# Nanobody designs against a DUF1540 domain-containing protein

The target was a DUF1540 domain-containing protein from the Terrabacteria group.

Target sequence, possibly a single domain: MATRVDCNARTCGYNENSKCNKKNIDVEGLFAKSKIGTFCQSFKNPHDSQNLMKEIASEMTGGDNVIHVSCSANYCVYNKDNYCSAREITVGNEEAKYRSETQCDSFKLR

Starting nanobody, numbered sequentially along the chain: DVQLVESGGGLVQPGGSLRLSCAASESVPMDSRDAWYRQGPGEQRELVAVIRVRGRTFYADSVKGRFTISRDNAKNMVYLLMSNLRPEDTAVYYCNRGPGRPWGQGTQVTVSS

The two are predicted to dock like this:
């Protein structure tokens, strides 16, 4: 099942109008019991390297913004066999400059 | 090829303190973080502390106010200072930098009641 991903991390090159436009993303959160232990592994800041801009462009969706979310957060209620079963999630930290500064704000401990 | 080696565990009385160390073979990448996890007897592993690349820290509720994670970038070391230890803190403690990285053997902390 695909998930609608709202994203507040405006520095991510896949972020367009507060929505994730990457076809597939990975959320890391193994053994986390709160959202602060999660982050979007797929986050890329195009200002970190010039070659990232081409990579990001090749991985953007056509704008339907329903994407496949793999997730290692085994204690999250929405995690089904390492995939997100939520219909909609929010990825946060507006001030993130690096992927490890992001988080899944929709995380819910099971 | 980053190797993380945990050390500093031991036997301590309730209320005591320990400092765990995590030695890395290379410096922290700008897009990563350092974290401490623990697994007690018969329990599932849990994340207990995180230090992000720009130094912001986060803690599990069960250890907040008692544990402090810190990093020395010059020495490629990550530390977990554990204070006011309780029997419930008895566990093998692991450090890890992210998904897909193998776990080390960890370091045993035993708080004897």

All structures and binding outcomes here were computed predictions, and none was tested by experiment.

## p.Arg54Lys

The p.Arg54Lys swap in the binder's CDR2 brought a large predicted loss against the starting design. Arg54 had formed a salt bridge with target Glu101, hydrogen-bonded to the backbone of Glu95 and rested against Tyr98 and the like-charged Lys97. With lysine, the binder could not be placed reliably. Positive charge alone seemed insufficient, perhaps because arginine's broad, flat guanidinium group can serve several partners at once.

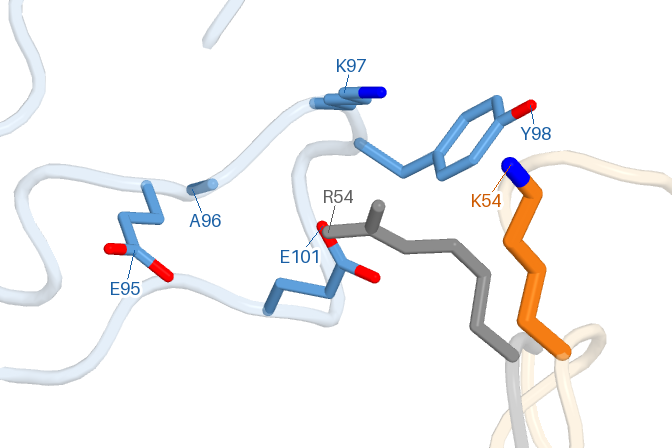
The p.Arg54Lys swap near target Glu95, Lys97, Tyr98 and Glu101, with the old side chain gray, the new one orange and target residues blue. Throughout, dashed lines are the polar contacts of just the one model drawn; the discussion ignores those that don't recur across predictions.

## p.Val28Pro/p.Pro99Gly

Combining p.Val28Pro in CDR1 with p.Pro99Gly in CDR3 gave a large predicted gain, and this design became the current lead. Binder position 28 had no consistent target contact before or after. Pro99 had leaned on target Glu28, whereas Gly99 only grazed Glu28 and Gln41. The contacts did not explain the gain. A stiffer CDR1 or a freer CDR3 may have helped, but neither swap was tested alone.

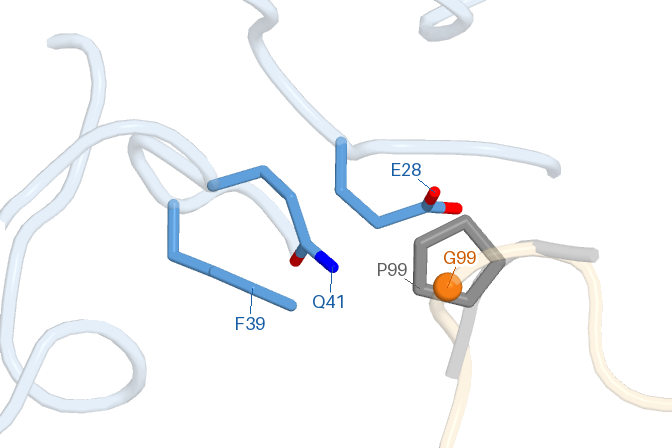
The p.Pro99Gly swap beside target Glu28, Phe39 and Gln41.

## p.Arg33Tyr/p.Gly99Tyr

The p.Arg33Tyr/p.Gly99Tyr design showed a large predicted loss against the current lead. In CDR1, Arg33 had hydrogen-bonded to the backbone of target Gly37 and lain against Phe39 and Ser100, while Gly99 had skimmed Glu28 and Gln41. No dependable binding position emerged with the tyrosines. Removing the arginine or crowding CDR3 with a ring could each have been responsible.

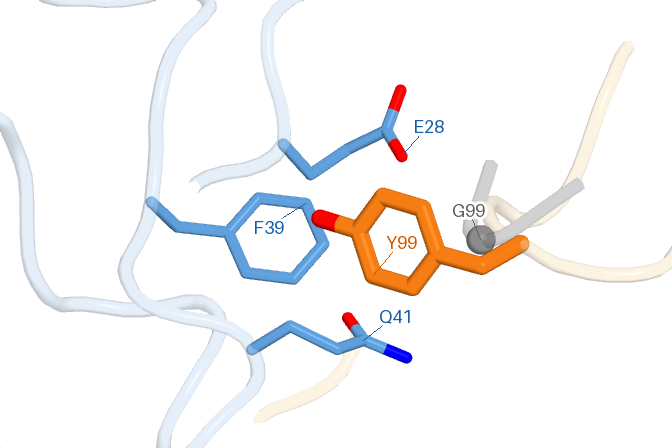
The p.Gly99Tyr swap, laid onto the earlier design's pose, near target Glu28, Phe39 and Gln41.

## p.Phe58Trp/p.Tyr59Gly

A predicted loss followed p.Phe58Trp/p.Tyr59Gly, both in CDR2. Trp58 sat against target Ile36 as Phe58 had, and position 59 had no stable target contact in either form. Nearby, binder Arg52 lost a hydrogen bond to target Gln103, and binder Val53 lost contact with target Glu101. The larger ring or the more flexible glycine may have unsettled the loop.

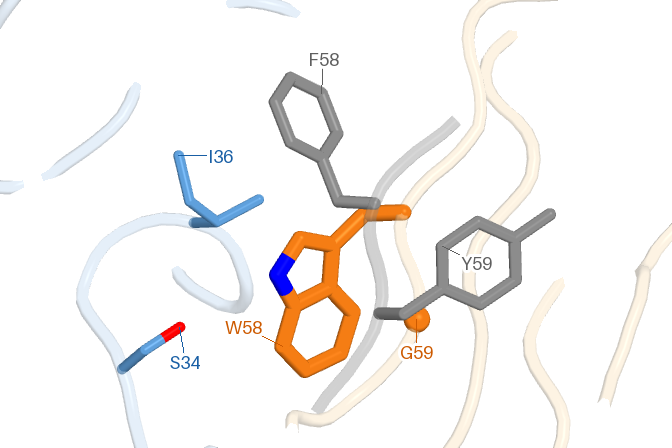
The p.Phe58Trp/p.Tyr59Gly swaps with target Ser34 and Ile36.

## p.Asp31Asn/p.Arg54Phe

Pairing p.Asp31Asn in CDR1 with p.Arg54Phe caused a large predicted loss. Binder Asp31 had formed a salt bridge with target Arg99, touched Tyr98 and used its backbone to hydrogen-bond to Ser100. Neutral asparagine could not preserve that salt bridge, nor could phenylalanine replace the one from Arg54 to target Glu101. The resulting complex was too uncertain to interpret, and the two effects could not be separated.

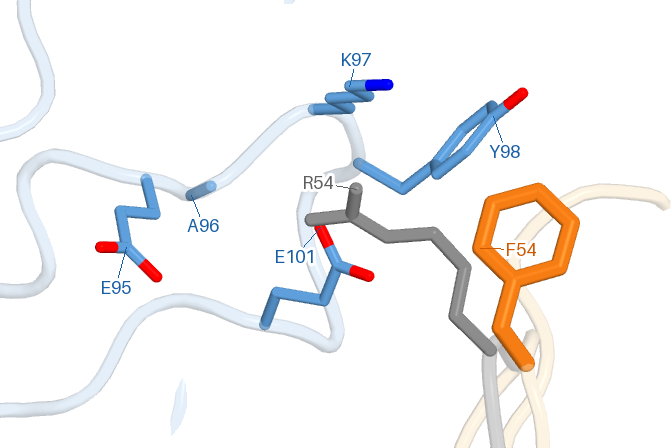
The p.Arg54Phe swap among target Glu95, Lys97, Tyr98 and Glu101.

## p.Gly98Asp

On its own, p.Gly98Asp in CDR3 produced a predicted loss. Gly98 had made no lasting target contact, while Asp98 formed a hydrogen bond through its backbone to target Gln41. In CDR2, Arg52 gained contact with target Ser100 but lost its bond to Gln103, and Val53 came away from target Tyr98 and Glu101. The changes in CDR2 apparently outweighed the new bond.

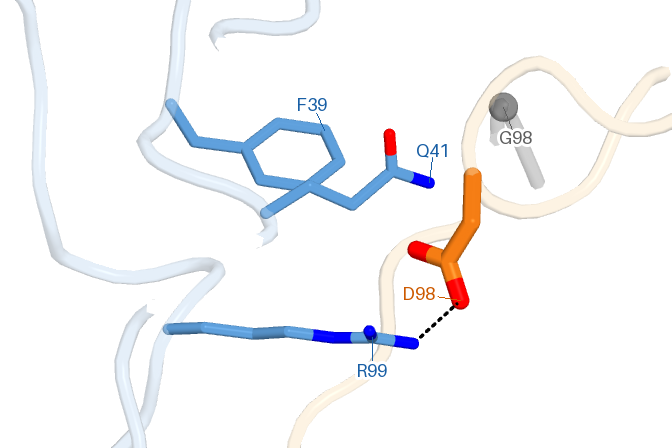
The p.Gly98Asp swap near target Phe39, Gln41 and Arg99.

## p.Tyr59His/p.Gly99Ala

With p.Tyr59His/p.Gly99Ala, the predicted loss was large. His59, like the tyrosine, had no regular target contact, and Ala99 brushed target Glu28 and Gln41 just as glycine had. Binder Arg101 no longer lay near target Arg99, which should if anything have eased repulsion. The contacts offered no explanation, so the cost may have lain in the binder's own conformation.

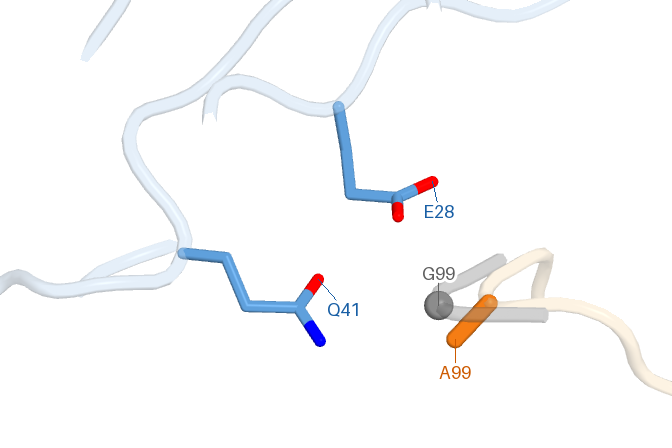
The p.Gly99Ala swap beside target Glu28 and Gln41.

## p.Tyr59His/p.Gly100Arg

The p.Tyr59His/p.Gly100Arg design also registered a large predicted loss. Tyr59 had not engaged the target consistently, and Gly100 in CDR3 had only just reached target Glu28. After the swaps, the binder's placement was uncertain. A long, positive side chain may have fitted poorly near target Arg99, although His59, shared with the previous design, was an equally possible cause.

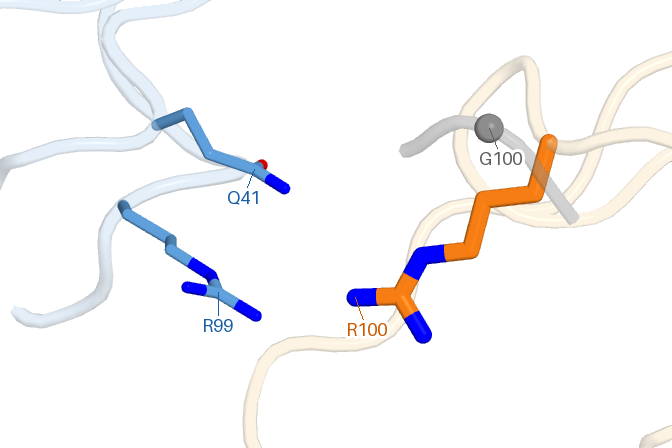
The p.Gly100Arg swap near target Gln41 and Arg99.

## p.Arg33Ser/p.Gly99Asn

A large predicted loss came with p.Arg33Ser/p.Gly99Asn, and no trustworthy complex was obtained. Serine was probably too short to reproduce Arg33's bond to the target Gly37 backbone or its packing against Phe39 and Ser100. Asparagine added bulk where glycine had lightly met target Glu28 and Gln41. Since both positions had again changed together, neither could be singled out.

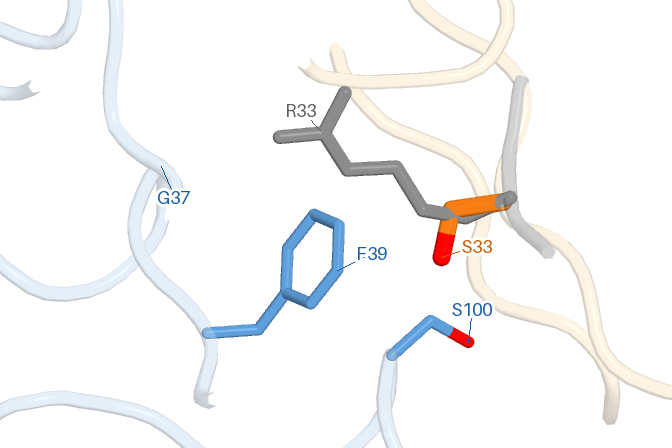
The p.Arg33Ser swap, laid onto the earlier design's pose, near target Gly37, Phe39 and Ser100.

## p.Arg52Leu

The single CDR2 swap p.Arg52Leu led to a large predicted loss. Leucine kept the arginine's contact with target Glu101 but could not hydrogen-bond to Gln103. Binder Val53 also left target Glu101, and binder Arg101 moved away from target Arg99. This polar, acidic patch appeared to prefer a positive hydrogen-bond donor to a purely hydrophobic side chain.

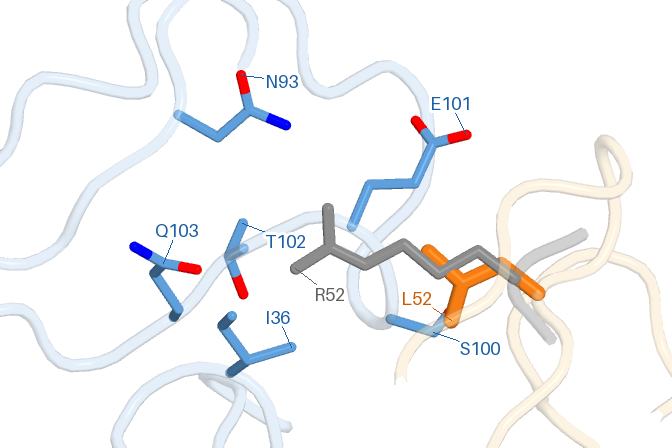
The p.Arg52Leu swap with target Ile36, Ser100, Glu101 and Gln103.

## p.Phe58Asp

The p.Phe58Asp swap earned a predicted gain and was carried forward with Pro28 and Gly99 in the current lead. Aspartate still touched target Ile36, despite being smaller and charged. Binder Arg52 exchanged its bond to target Gln103 for one to the Ile36 backbone and gained contact with Ser100, while binder Arg101 no longer sat near target Arg99. The acid may have helped position Arg52 or offset the binder's local positive charge.

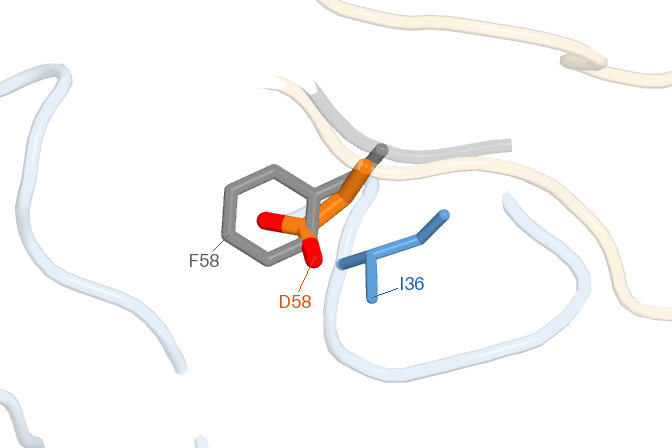
The p.Phe58Asp swap next to target Ile36.

## p.Asp58Leu

Against the updated lead, p.Asp58Leu was a large predicted loss. Leucine met target Ile36 as aspartate had, with no other change in contacts to account for the result. Although a hydrophobic residue might have seemed the natural partner for isoleucine, the comparison suggested that aspartate's charge or polarity mattered more.

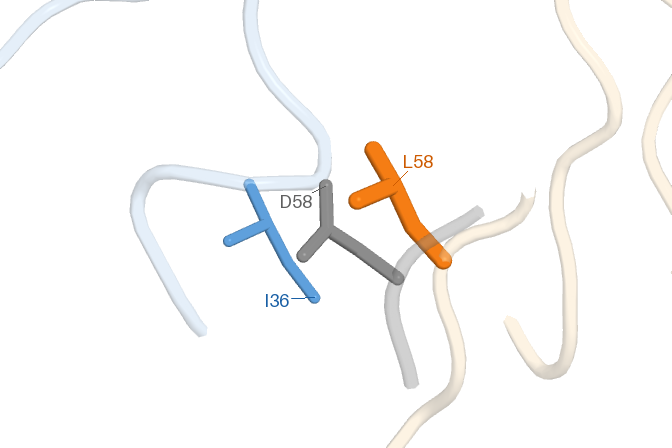
The p.Asp58Leu swap next to target Ile36.

## p.Arg54Gly/p.Asp58Glu

Together, p.Arg54Gly and p.Asp58Glu incurred a large predicted loss and left the binding position unresolved. Glycine removed the side chain that had engaged target Glu95, Lys97, Tyr98 and Glu101. Glutamate lengthened the acid that had touched target Ile36. Given the earlier lysine result, losing Arg54 could have been enough, so the design revealed little about Glu58.

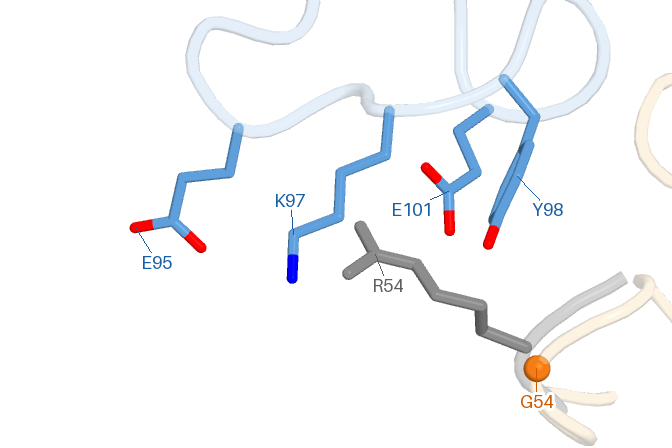
The p.Arg54Gly swap near target Glu95, Lys97, Tyr98 and Glu101.

## p.Arg33Met/p.Arg54Gly

For p.Arg33Met/p.Arg54Gly, the outcome was a large predicted loss. Met33 lay against target Gly37 and Phe39 but lacked arginine's backbone bond to Gly37 and its contact with Ser100. Gly54 retained only a faint touch on target Glu101, and binder Val53 lost target Tyr98. Packing by methionine apparently could not make up for the polar interactions missing at the two sites.

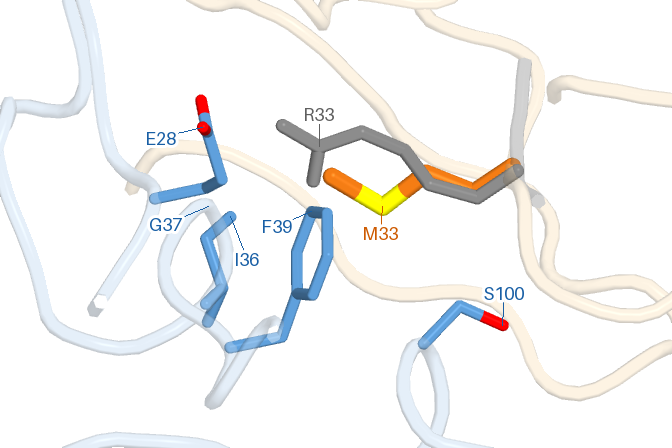
The p.Arg33Met swap among target Ile36, Gly37, Phe39 and Ser100.

## p.Asp31Asn/p.Ser32Tyr

The adjacent CDR1 swaps p.Asp31Asn/p.Ser32Tyr yielded a predicted loss. Asn31 stayed against target Arg99 but could not form the salt bridge. Ser32 had hydrogen-bonded through its backbone to target Ser100, whereas Tyr32 hardly reached that residue. The missing charge, a backbone displaced by the bulky ring, or both could have explained the result.

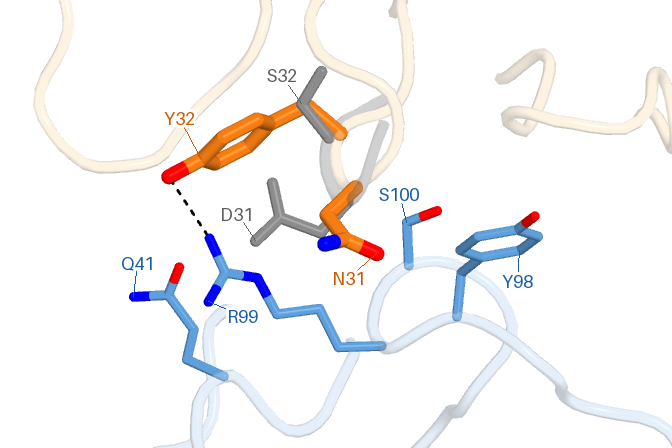
The p.Asp31Asn/p.Ser32Tyr swaps near target Tyr98, Arg99 and Ser100.

## p.Asp58Tyr

Restoring an aromatic ring through p.Asp58Tyr resulted in a large predicted loss. Tyrosine kept the contact with target Ile36. Binder Leu47, in the framework, even gained contact with target Ala32, and binder Arg52 added a bond to the target Glu101 backbone. These additions did not explain a loss, but the outcome agreed with a preference for a small acid at position 58.

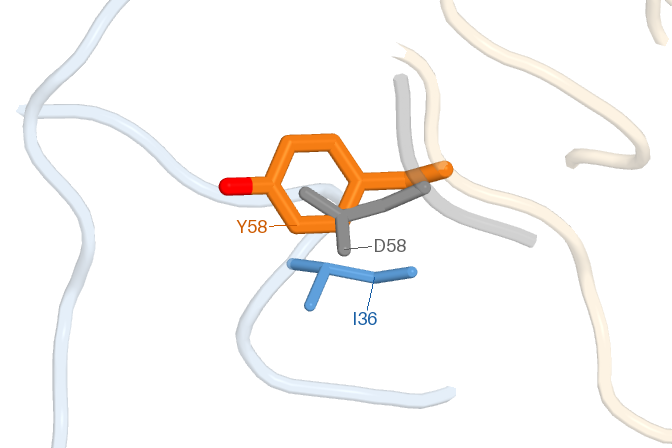
The p.Asp58Tyr swap next to target Ile36.

## p.Arg52Thr/p.Asp58Tyr

The p.Arg52Thr/p.Asp58Tyr design suffered a large predicted loss. Arg52 had bonded to the backbones of target Ile36 and Ser100 and pressed against Glu101, while the shorter threonine only grazed Ser100. Tyr58 again met target Ile36, and binder Leu47 gained target Ala32. Binder Val53 lost target Tyr98, and Arg54 lost its bond to target Glu95. Since Tyr58 had already been costly alone, threonine's share was unclear.

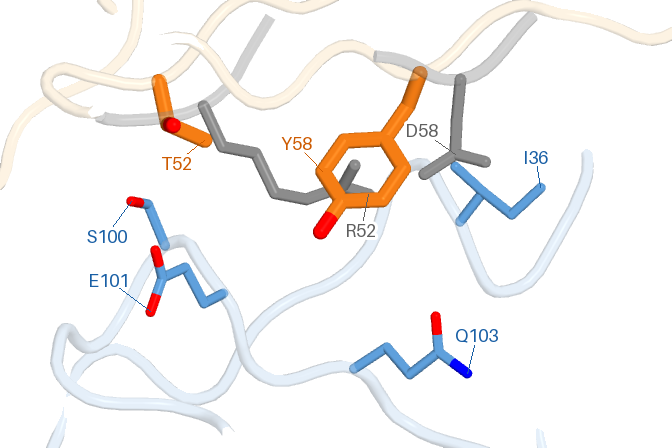
The p.Arg52Thr/p.Asp58Tyr swaps with target Ile36, Ser100, Glu101 and Gln103.

## p.Val53Gly/p.Gly98Asp

A predicted gain came from p.Val53Gly/p.Gly98Asp, and both swaps joined the current lead. Val53 had rested on target Tyr98, whereas Gly53 just skimmed Ser100. Asp98 lay against target Phe39, where glycine had made no consistent contact. Binder Asp31 regained a backbone bond to target Ser100, while Arg33 lost touch with that residue.

Asp98 alone had brought a predicted loss in the earlier Phe58 background. Its effect may have depended on Gly53 or Asp58, or Gly53 may have supplied the benefit itself.

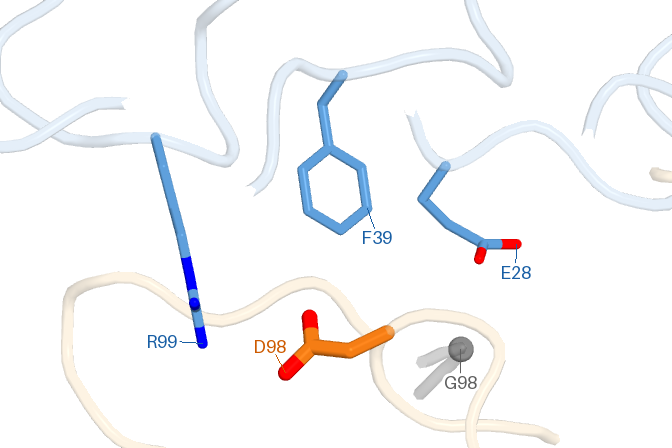
The p.Gly98Asp swap near target Glu28, Phe39 and Arg99.

## p.Ser32Ala/p.Asp58Thr

The p.Ser32Ala/p.Asp58Thr design produced a large predicted loss, with no reliable placement on the target. Ser32's bond to target Ser100 had used the binder backbone, which alanine could in principle have preserved. Threonine removed the negative charge beside target Ile36. That fitted the earlier results at position 58, though a role for the serine hydroxyl could not be excluded.

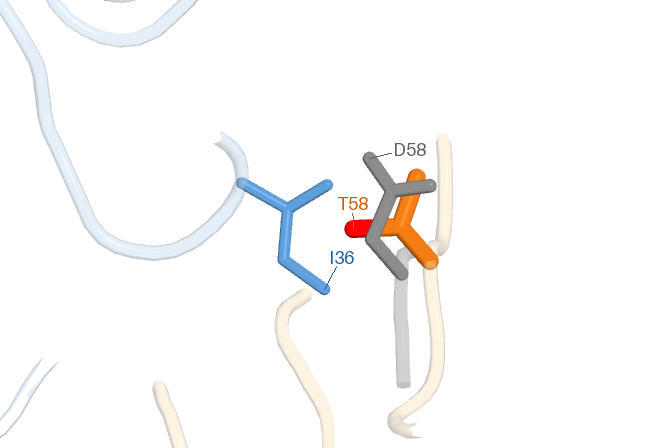
The p.Asp58Thr swap next to target Ile36.

## The best design overall

The best design carried p.Val28Pro/p.Val53Gly/p.Phe58Asp/p.Gly98Asp/p.Pro99Gly. It showed a large predicted gain over the start, and its interface was modelled with confidence.

Final sequence: DVQLVESGGGLVQPGGSLRLSCAASESPPMDSRDAWYRQGPGEQRELVAVIRGRGRTDYADSVKGRFTISRDNAKNMVYLLMSNLRPEDTAVYYCNRDGGRPWGQGTQVTVSS

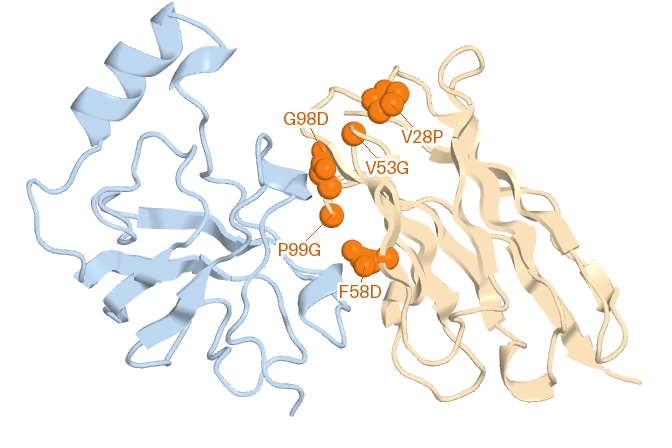
The whole final complex, with the target pale blue, the binder pale orange and side chains that differ from the start as orange spheres.

## What the predictions favored for this target

The predictions favored charged and hydrogen-bonding side chains around the target's Glu95 to Glu101 stretch. Binder Arg54 paired with target Glu101 and bonded to the Glu95 backbone, and even lysine was a poor substitute. Binder Arg52 supplied a long, positive donor for the backbones of target Ile36 and Ser100. In CDR1, the favored residues were an acid at 31 for target Arg99, serine at 32 for Ser100 and arginine at 33 for Gly37 and Phe39, although these were only changed in paired swaps.

Beside target Ile36, aspartate at binder position 58 was preferred to phenylalanine, leucine or tyrosine. Glycine was favored at 53, 99 and 100, with proline at 28 and tyrosine at 59, all on evidence from pairs. Asp98 was favored only alongside Gly53 and Asp58.

The remaining contacts were never varied, so their preferences stayed untested. Binder Met30 rested on target Tyr98. In the framework, Tyr37, Arg45 and Trp103 packed around target Phe31, Leu47 bonded to its backbone, Gln44 and Arg45 met target Tyr75, and Glu46 paired with target Lys33.

The changes to avoid, according to the predictions, were replacing the interface arginines, neutralizing Asp31 or Asp58, and adding bulk at binder positions 99 and 100.